# Reshaping a nanobody against a Haemonchus placei HTH domain

The target was an HTH CENPB-type domain-containing protein from Haemonchus placei, possibly just one domain of it: MRVLNFKRLSALLREKVMEATEQGLTLSYAIVRHMAVRLNREHRLNEDFRASKSWIAKFVLECGGD

The starting binder was a 120-residue nanobody: QVQLVESGGGLVQAGGSLRLSCAASGSIANFKTVGWYRQAPGKQREVVATSRSDGRTNYADSVKGRFTISRDNDKNTVDLQMNNLKPEDTADYYCRALELIAGKAFKFYWGQGTQVTVSS

Backbone model:
């Protein structure tokens, strides 16, 4: 598990989330978790990645500019 | 449903100043984070400055010392004072708010944007 792979996962996920939010959608944390797991698998980024509740919550705050 | 409307954009010479204002149709005190984002042609939107409900602010490194975000919960406005503007600051500027919903969901509210052009 390399730090660069988590950085890339976050960048890909941010693009998807920003696209959805630009259309005014309300996103559940569950949907974001599914997106993260899918993107990770499709791009073969990190083995055994689990999108924990804390990881998702931190990601959402980082999208808010934290 | 909260709406965000930006104003204050325009054309300015390098070294000049502009003040952007974002007016919310509802209370901004309830948002977790409010802030300003920008998008230059051919680039992705990037954060410029944010103001958290706990008072903390964050700035992109490229604007620190030049830009100041301020919120006024009574007027429901979020302003961005931009000083010492550079051509690299040319972009569409968007106001954005983050609402956390019952610990299960979130929503971003976006304004329609205001254009800032900085000429040499």
């Amino acid at each position: 598990m390399r730090v660069l792979n988590f950085k890339r996962l976050s960048a890909l996920l941010r693009e998807k989330v920003m696209e959805a939010t630009e259309q005014g959608l309300t996103l559940s944390y569950a949907i974001v978790r599914h997106m993260a797991v899918r993107l990770n698998r499709e791009h073969r980024l990190n083995e055994d990645f689990r999108a924990s509740k804390s990881w998702i919550a931190k990601f959402v705050l980082e999208c808010g500019g934290d | 449903q909260v709406q965000l409307v930006e104003s204050g954009g325009g054309l300015v010479q390098a070294g000049g100043s502009l003040r952007l204002s974002c007016a919310a149709s509802g209370s901004i005190a309830n948002f977790k984070t409010v802030g300003w984002y920008r998008q230059a042609p051919g680039k992705q939107r990037e954060v410029v400055a944010t103001s958290r409900s706990d008072g903390r602010t964050n700035y992109a490194d490229s604007v620190k010392g030049r830009f100041t975000i301020s919120r006024d919960n009574d007027k429901n406005t979020v302003d961005l004072q931009m000083n010492n503007l550079k051509p690299e600051d040319t972009a569409d500027y968007y106001c954005r708010a983050l609402e956390l919903i019952a610990g299960k969901a979130f929503k971003f509210y976006w304004g329609q944007g205001t254009q800032v052009t900085v000429s040499s």

Residues are numbered sequentially along each chain, without an antibody numbering scheme. Nothing here was synthesized or tested, so every structure and binding effect is a prediction.

The site combined helical target residues, including V17, T21, E22, Y29, V32 and V60 through G64, with the G24–S28 loop and the G65–D66 tail. The nanobody's CDR3 covered the hydrophobic part, CDR1 touched target L61, CDR2 met the tail, and framework residues reached target E22 and C63. Each variant was built on the best design so far, the incumbent, and compared with it.

## L98I

Binder L98, in CDR3, rested against target V60. The L98I mutant was predicted to bind far more weakly, and no reliable pose emerged. Isoleucine is just as hydrophobic but branches closer to the backbone, so shape probably mattered here.

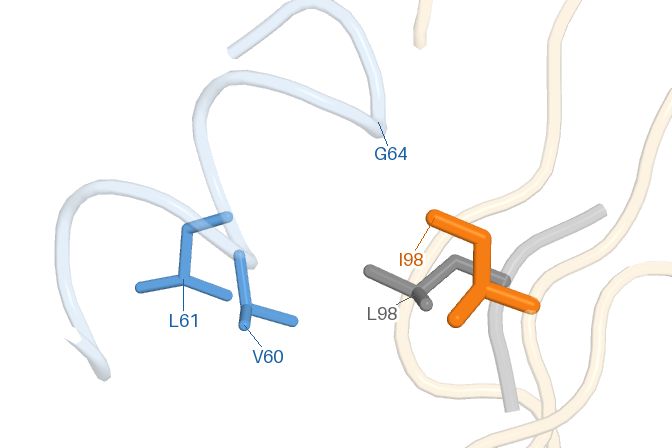
L98I beside target V60, L61 and G64, with the old side chain gray, the new one orange and target residues blue. These views use one predicted model apiece and draw its polar contacts as dashes; the text follows the consensus of the predictions, so the two can differ.

## T33S/R52F/A105R/F108I

In the binder, T33 (CDR1) grazed target G64 and D66, and R52 (CDR2) formed a salt bridge with D66. In CDR3, A105 skimmed target T26 through Y29, while F108 lay against T21, C63 and G64.

Modeling suggested that this variant lost affinity, and its placement was uncertain. Phenylalanine cannot replace the salt bridge, but the loss could not be assigned to one change.

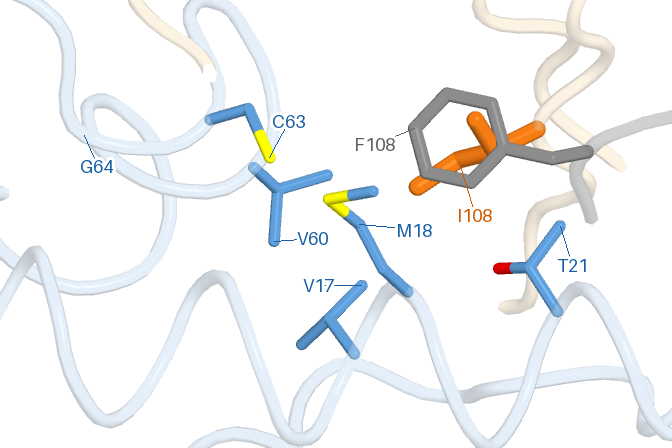
F108I with target V17, M18, T21, V60, C63 and G64.

## L98I/L100D/I101V/F106L

These changes all fell in CDR3. Binder L98 touched target V60, L100 brushed Y29 and V60, and I101 brushed T26. Binder F106 nestled among target V17, L27, Y29, V32 and V60, its backbone hydrogen-bonded to that of L27.

With these changes, predicted binding was greatly diminished, with no dependable pose. L98I had been very costly alone, so this said little about the others.

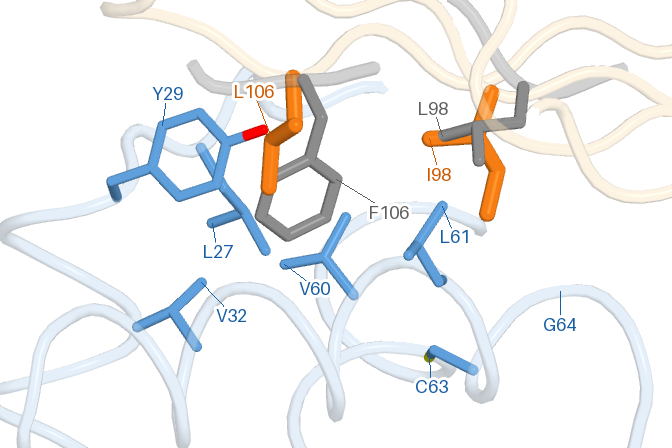
F106L and L98I with target L27, Y29, V32, V60 and L61.

## K104Q

Binder K104, in CDR3, made a backbone-to-backbone hydrogen bond with target Y29. The model suggested that K104Q left affinity about where it was, and the incumbent stayed. Glutamine kept the bond and added contact with Y29. A backbone bond needs no particular side chain, which may explain the tolerance.

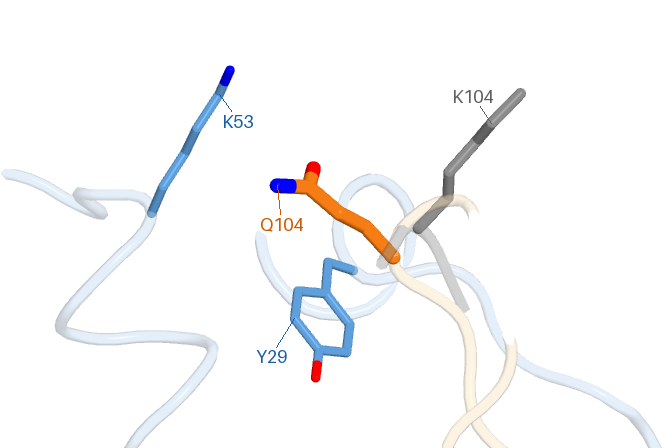
K104Q near target Y29 and K53.

## R52N/L98V/A105G/F106Y

Binder R52 paired with target D66, L98 met V60, A105 skimmed T26 through Y29, and F106 filled the hydrophobic patch around L27 and V32. In this binder, the combination sharply reduced predicted binding and left the pose unresolved. It removed a charge and reshaped hydrophobic contacts at once, so the causes could not be separated.

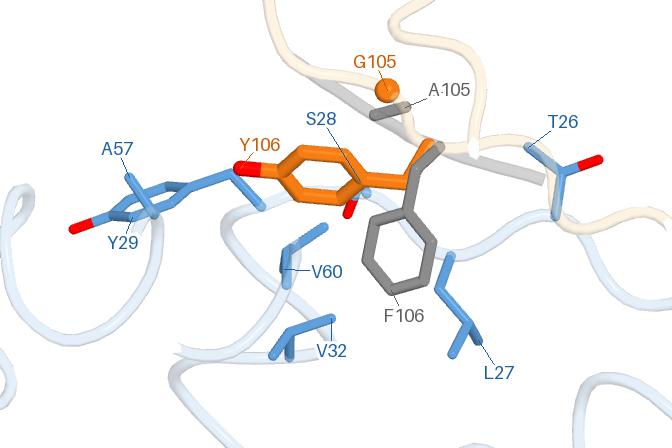
F106Y and A105G with target T26 through Y29, V32 and V60.

## F106V

Here only binder F106 changed, the ring lying among target V17, L27, Y29, V32 and V60. The F106V mutant showed a large drop in computed binding and had no convincing placement. Valine is probably too short to span the surface that the ring covered.

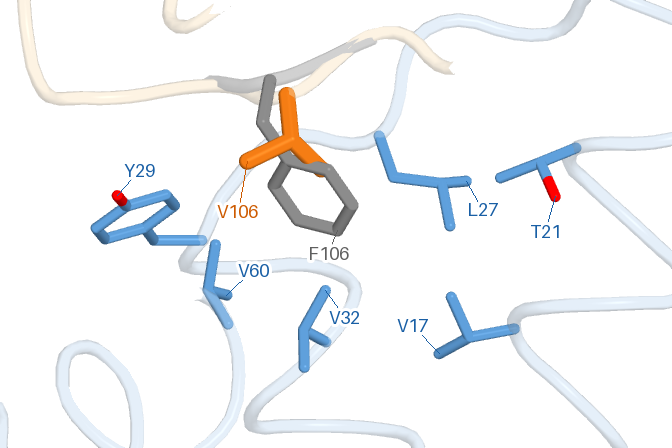
F106V among target V17, T21, L27, Y29, V32 and V60.

## N58K/K104Q/A105Y/F108I

Binder N58, in CDR2, hydrogen-bonded to the backbone of target G65. Binder K104 held the backbone of target Y29, A105 skimmed T26 through Y29, and F108 covered T21, C63 and G64. Modeling suggested that the binder gained affinity, and this variant became the incumbent.

Binder Y105 now lay along target T26, L27 and S28, Q104 leaned on Y29, and I108 retained T21 and C63. Binder K58 lost the G65 bond and only grazed D66. Elsewhere, binder T33 and Y37 gained hydrogen bonds to the backbones of target G64 and G65, respectively, and L98 reached L61. Broader loop coverage and a closer fit at the tail may have helped, but no single change could be credited.

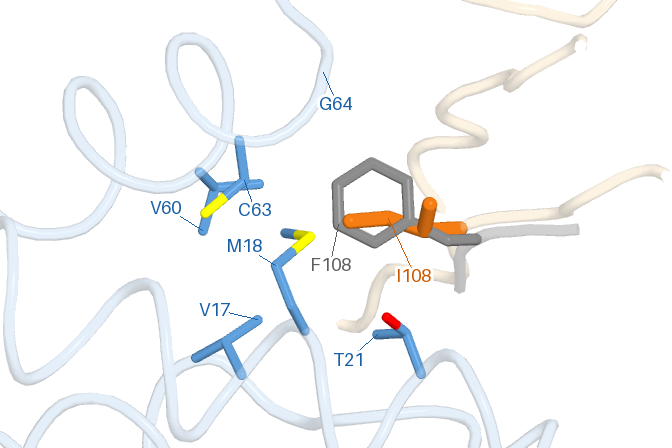
F108I beside target V17, M18, T21, V60, C63 and G64.

## T33D/K58R/L100F/Q104R

Binder T33 bonded to the backbone of target G64, K58 grazed D66, L100 brushed Y29, V60 and L61, and Q104 held Y29. With these changes, modeled binding appeared much weaker, and no pose was trustworthy. Aspartate near the acidic tail and a bulkier residue at binder position 100 were plausible liabilities, though neither was isolated.

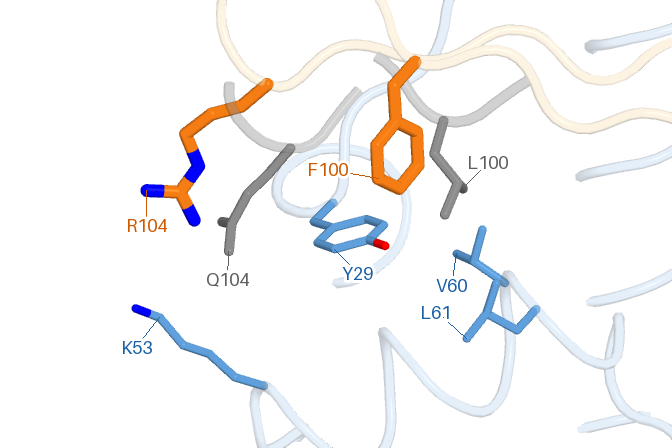
Q104R and L100F with target Y29, K53, V60 and L61.

## L98D

Binder L98 now sat against target V60, L61 and G64. The model suggested that L98D left affinity lower than before.

The aspartate found no lasting contact and the pose shifted. New contacts formed elsewhere, but binder K32 left target L61, and the T33–G64 and Y37–G65 binder–target bonds broke. A charge likely suits this nonpolar surface poorly. Given the isoleucine result, the position seemed to need both leucine's hydrophobicity and its shape.

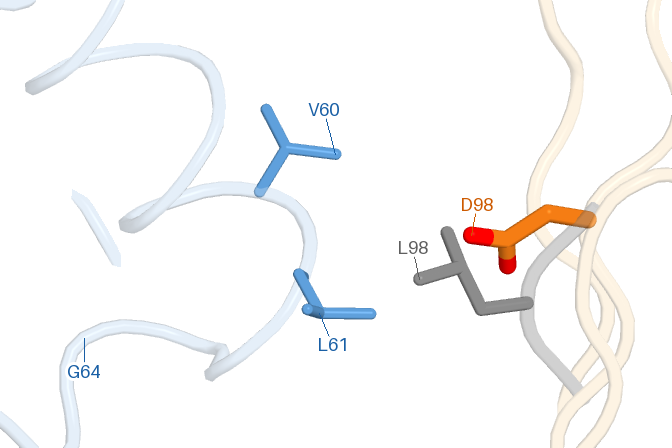
L98D beside target V60, L61 and G64.

## L100Q

Binder L100 made only glancing contact with target Y29, V60 and L61. In this binder, L100Q reduced predicted binding.

Glutamine merely brushed Y29, and the pose moved. Binder K58 gained a salt bridge with target E62, but binder R45 lost its bridge with E22, and the bonds from binder T33 and Y37 to target G64 and G65 disappeared. Leucine may have helped seat CDR3 despite touching so lightly.

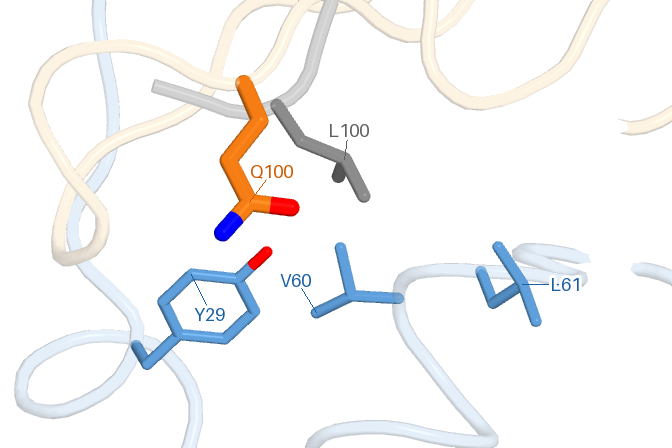
L100Q near target Y29, V60 and L61.

## K107E

Binder K107, in CDR3, hovered at the edge of target G24, L25 and T26. The K107E mutant was predicted to bind more weakly. Glutamate both lay against T26 and hydrogen-bonded to it, so the contacts did not explain the loss.

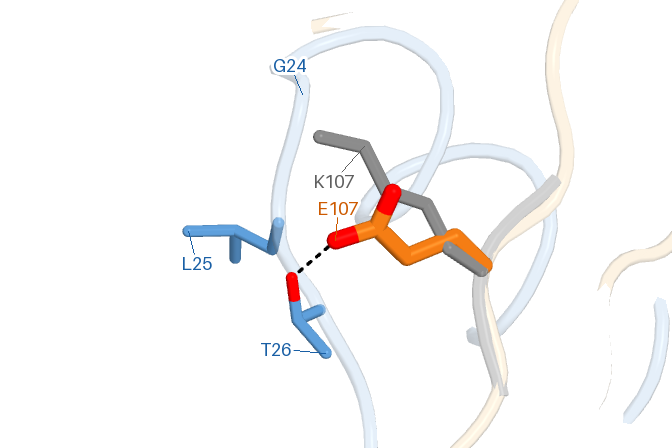
K107E next to target G24, L25 and T26.

## K32H/R52W/L100D/K107M

Binder K32, in CDR1, rested on target L61, and R52 paired with D66. Binder L100 lightly touched target Y29, V60 and L61, and K107 the G24–T26 stretch. Modeling suggested a large loss of affinity.

Binder H32 kept target L61, W52 moved to L61 and E62, D100 hydrogen-bonded to Y29, and M107 met T26. Binder R56 also paired with target E62. However, the salt bridges to target D66 and E22 vanished, along with backbone bonds to G64 and G65. The new contacts apparently could not replace that network.

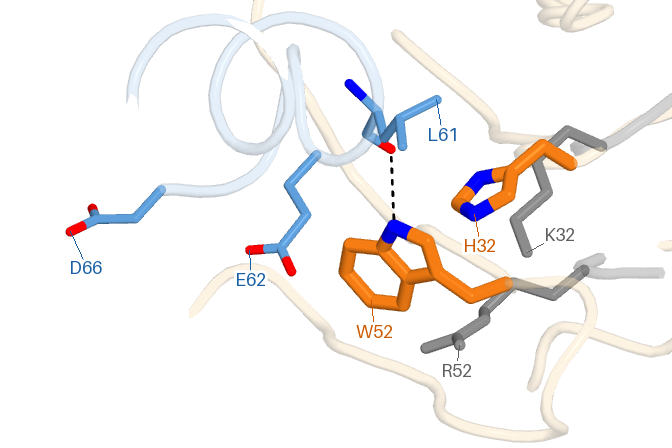
R52W and K32H with target L61, E62 and D66.

## L100M

Binder L100 still sat loosely beside target Y29, V60 and L61. In the presence of L100M, predicted binding fell steeply.

Methionine pressed against Y29 and V60, while binder L98 lost V60. The longer side chain may have displaced its neighbor. As with glutamine, replacing this leucine seemed to disturb contacts beyond its own.

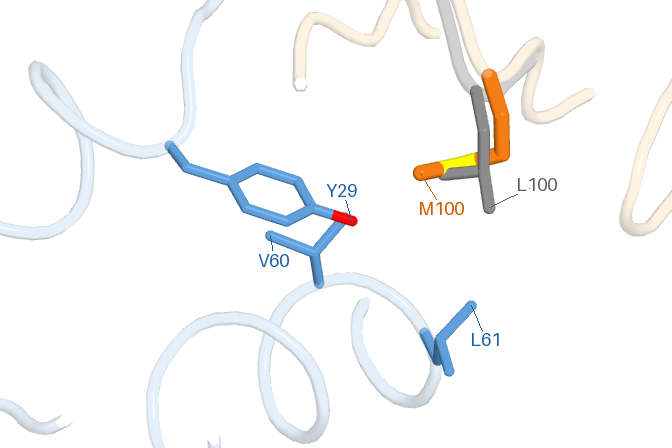
L100M beside target Y29, V60 and L61.

## T33S

Binder T33 hydrogen-bonded to the backbone of target G64. The model suggested that T33S raised affinity, making this the incumbent.

Serine kept the bond, and binder R96, in CDR3, regained contact with G64, including a backbone hydrogen bond. Dropping a methyl group while keeping the hydroxyl may have allowed a closer approach. The earlier variant containing T33S had fared worse, but carried other changes too.

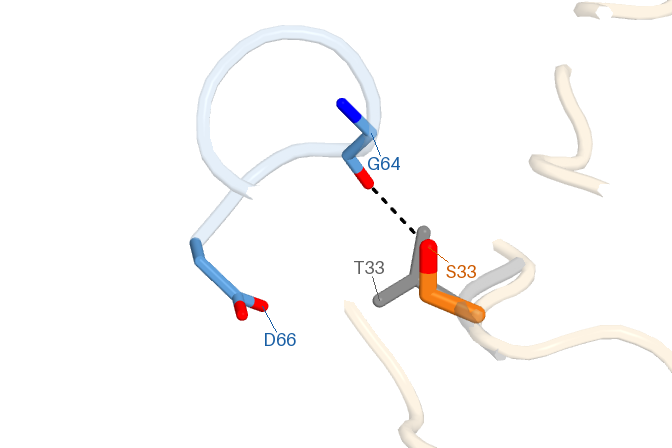
T33S near target G64 and D66.

## F106Y

Binder F106 remained among target V17, L27, Y29, V32 and V60. In this binder, F106Y greatly reduced computed binding, and no credible pose was found. The added hydroxyl probably crowded the patch or was buried without a partner. Together with valine, this pointed to a need for a large, wholly nonpolar side chain.

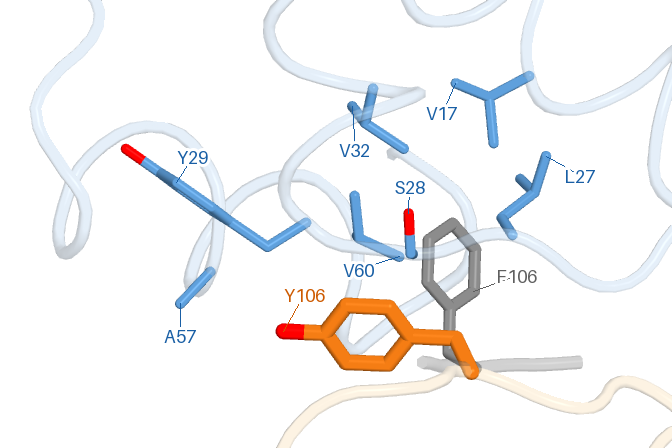
F106Y among target V17, L27, Y29, V32, A57 and V60.

## R96H

Binder R96 lay against target G64 and bonded to its backbone. The R96H mutant was predicted to bind more strongly and became the incumbent.

Histidine stayed against G64 but bonded to the backbone of target C63. In the framework, binder Q44 gained a hydrogen bond to target E15, and R45 settled against E22. A compact hydrogen-bond donor may fit this helix end better, letting the framework draw closer.

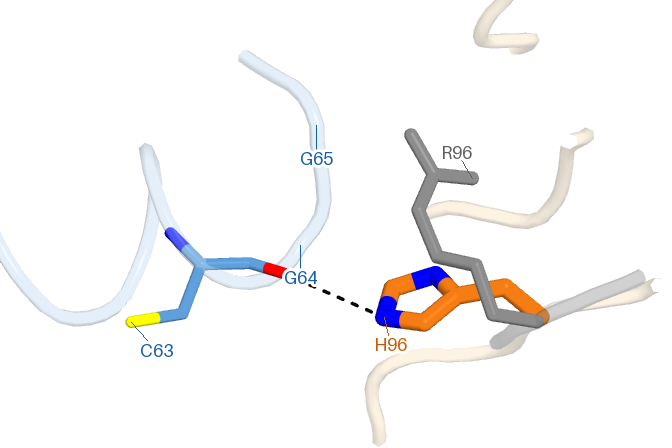
R96H beside target C63, G64 and G65.

## T50V/Y105G/F106Y/I108L

Binder T50, in CDR2, touched target G65 and bonded to its backbone. Binder Y105 covered target T26 through S28, F106 occupied the hydrophobic patch, and I108 met T21 and C63.

Modeling suggested that the binder lost much of its affinity, and its position was unresolved. F106Y could have accounted for that alone, although removing the T50 hydroxyl and Y105 ring may have contributed.

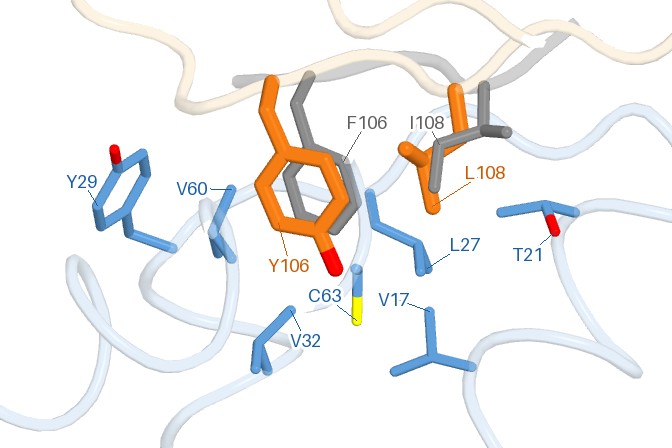
F106Y and I108L with target V17, T21, L27, Y29, V32, V60 and C63.

## The final design

The best design carried T33S/N58K/R96H/K104Q/A105Y/F108I. Its predicted binding was far better than that of the starting nanobody, and its interface was modeled with confidence.

Its sequence was: QVQLVESGGGLVQAGGSLRLSCAASGSIANFKSVGWYRQAPGKQREVVATSRSDGRTKYADSVKGRFTISRDNDKNTVDLQMNNLKPEDTADYYCHALELIAGQYFKIYWGQGTQVTVSS

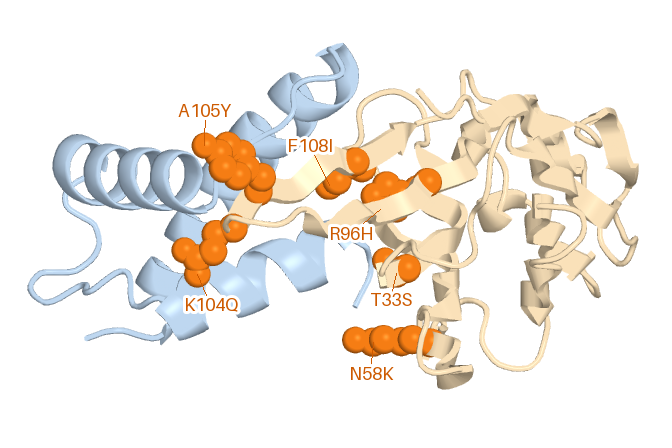
The final complex, with the target pale blue, the binder pale orange and changed side chains as orange spheres.

## What this target wants

The predictions favored a precisely shaped hydrophobic core in CDR3. Binder position 106 wanted phenylalanine against target V17, L27, Y29, V32 and V60. Position 98 wanted leucine by target L61 and G64, and position 100 also preferred leucine despite its light contact. Binder Y105 along the target loop and I108 against T21 and C63 were favored as part of a group, while position 104 accepted lysine or glutamine.

Around target C63 through G65, the predictions favored compact side chains that hydrogen-bond to backbone, notably binder S33 and H96, alongside the retained Y37 and T50. Binder R45 and R52 supplied positive partners for target E22 and D66, K58 also met D66, and framework W110 covered M18, T21 and E22. The individual value of these supporting residues was not isolated.

The changes to avoid, on these predictions, were valine or tyrosine at binder position 106, isoleucine or aspartate at 98, glutamine or methionine at 100, and glutamate at 107. Added contacts were no guarantee of better modeled binding, especially when the core or the bonds to the target's tail were disturbed.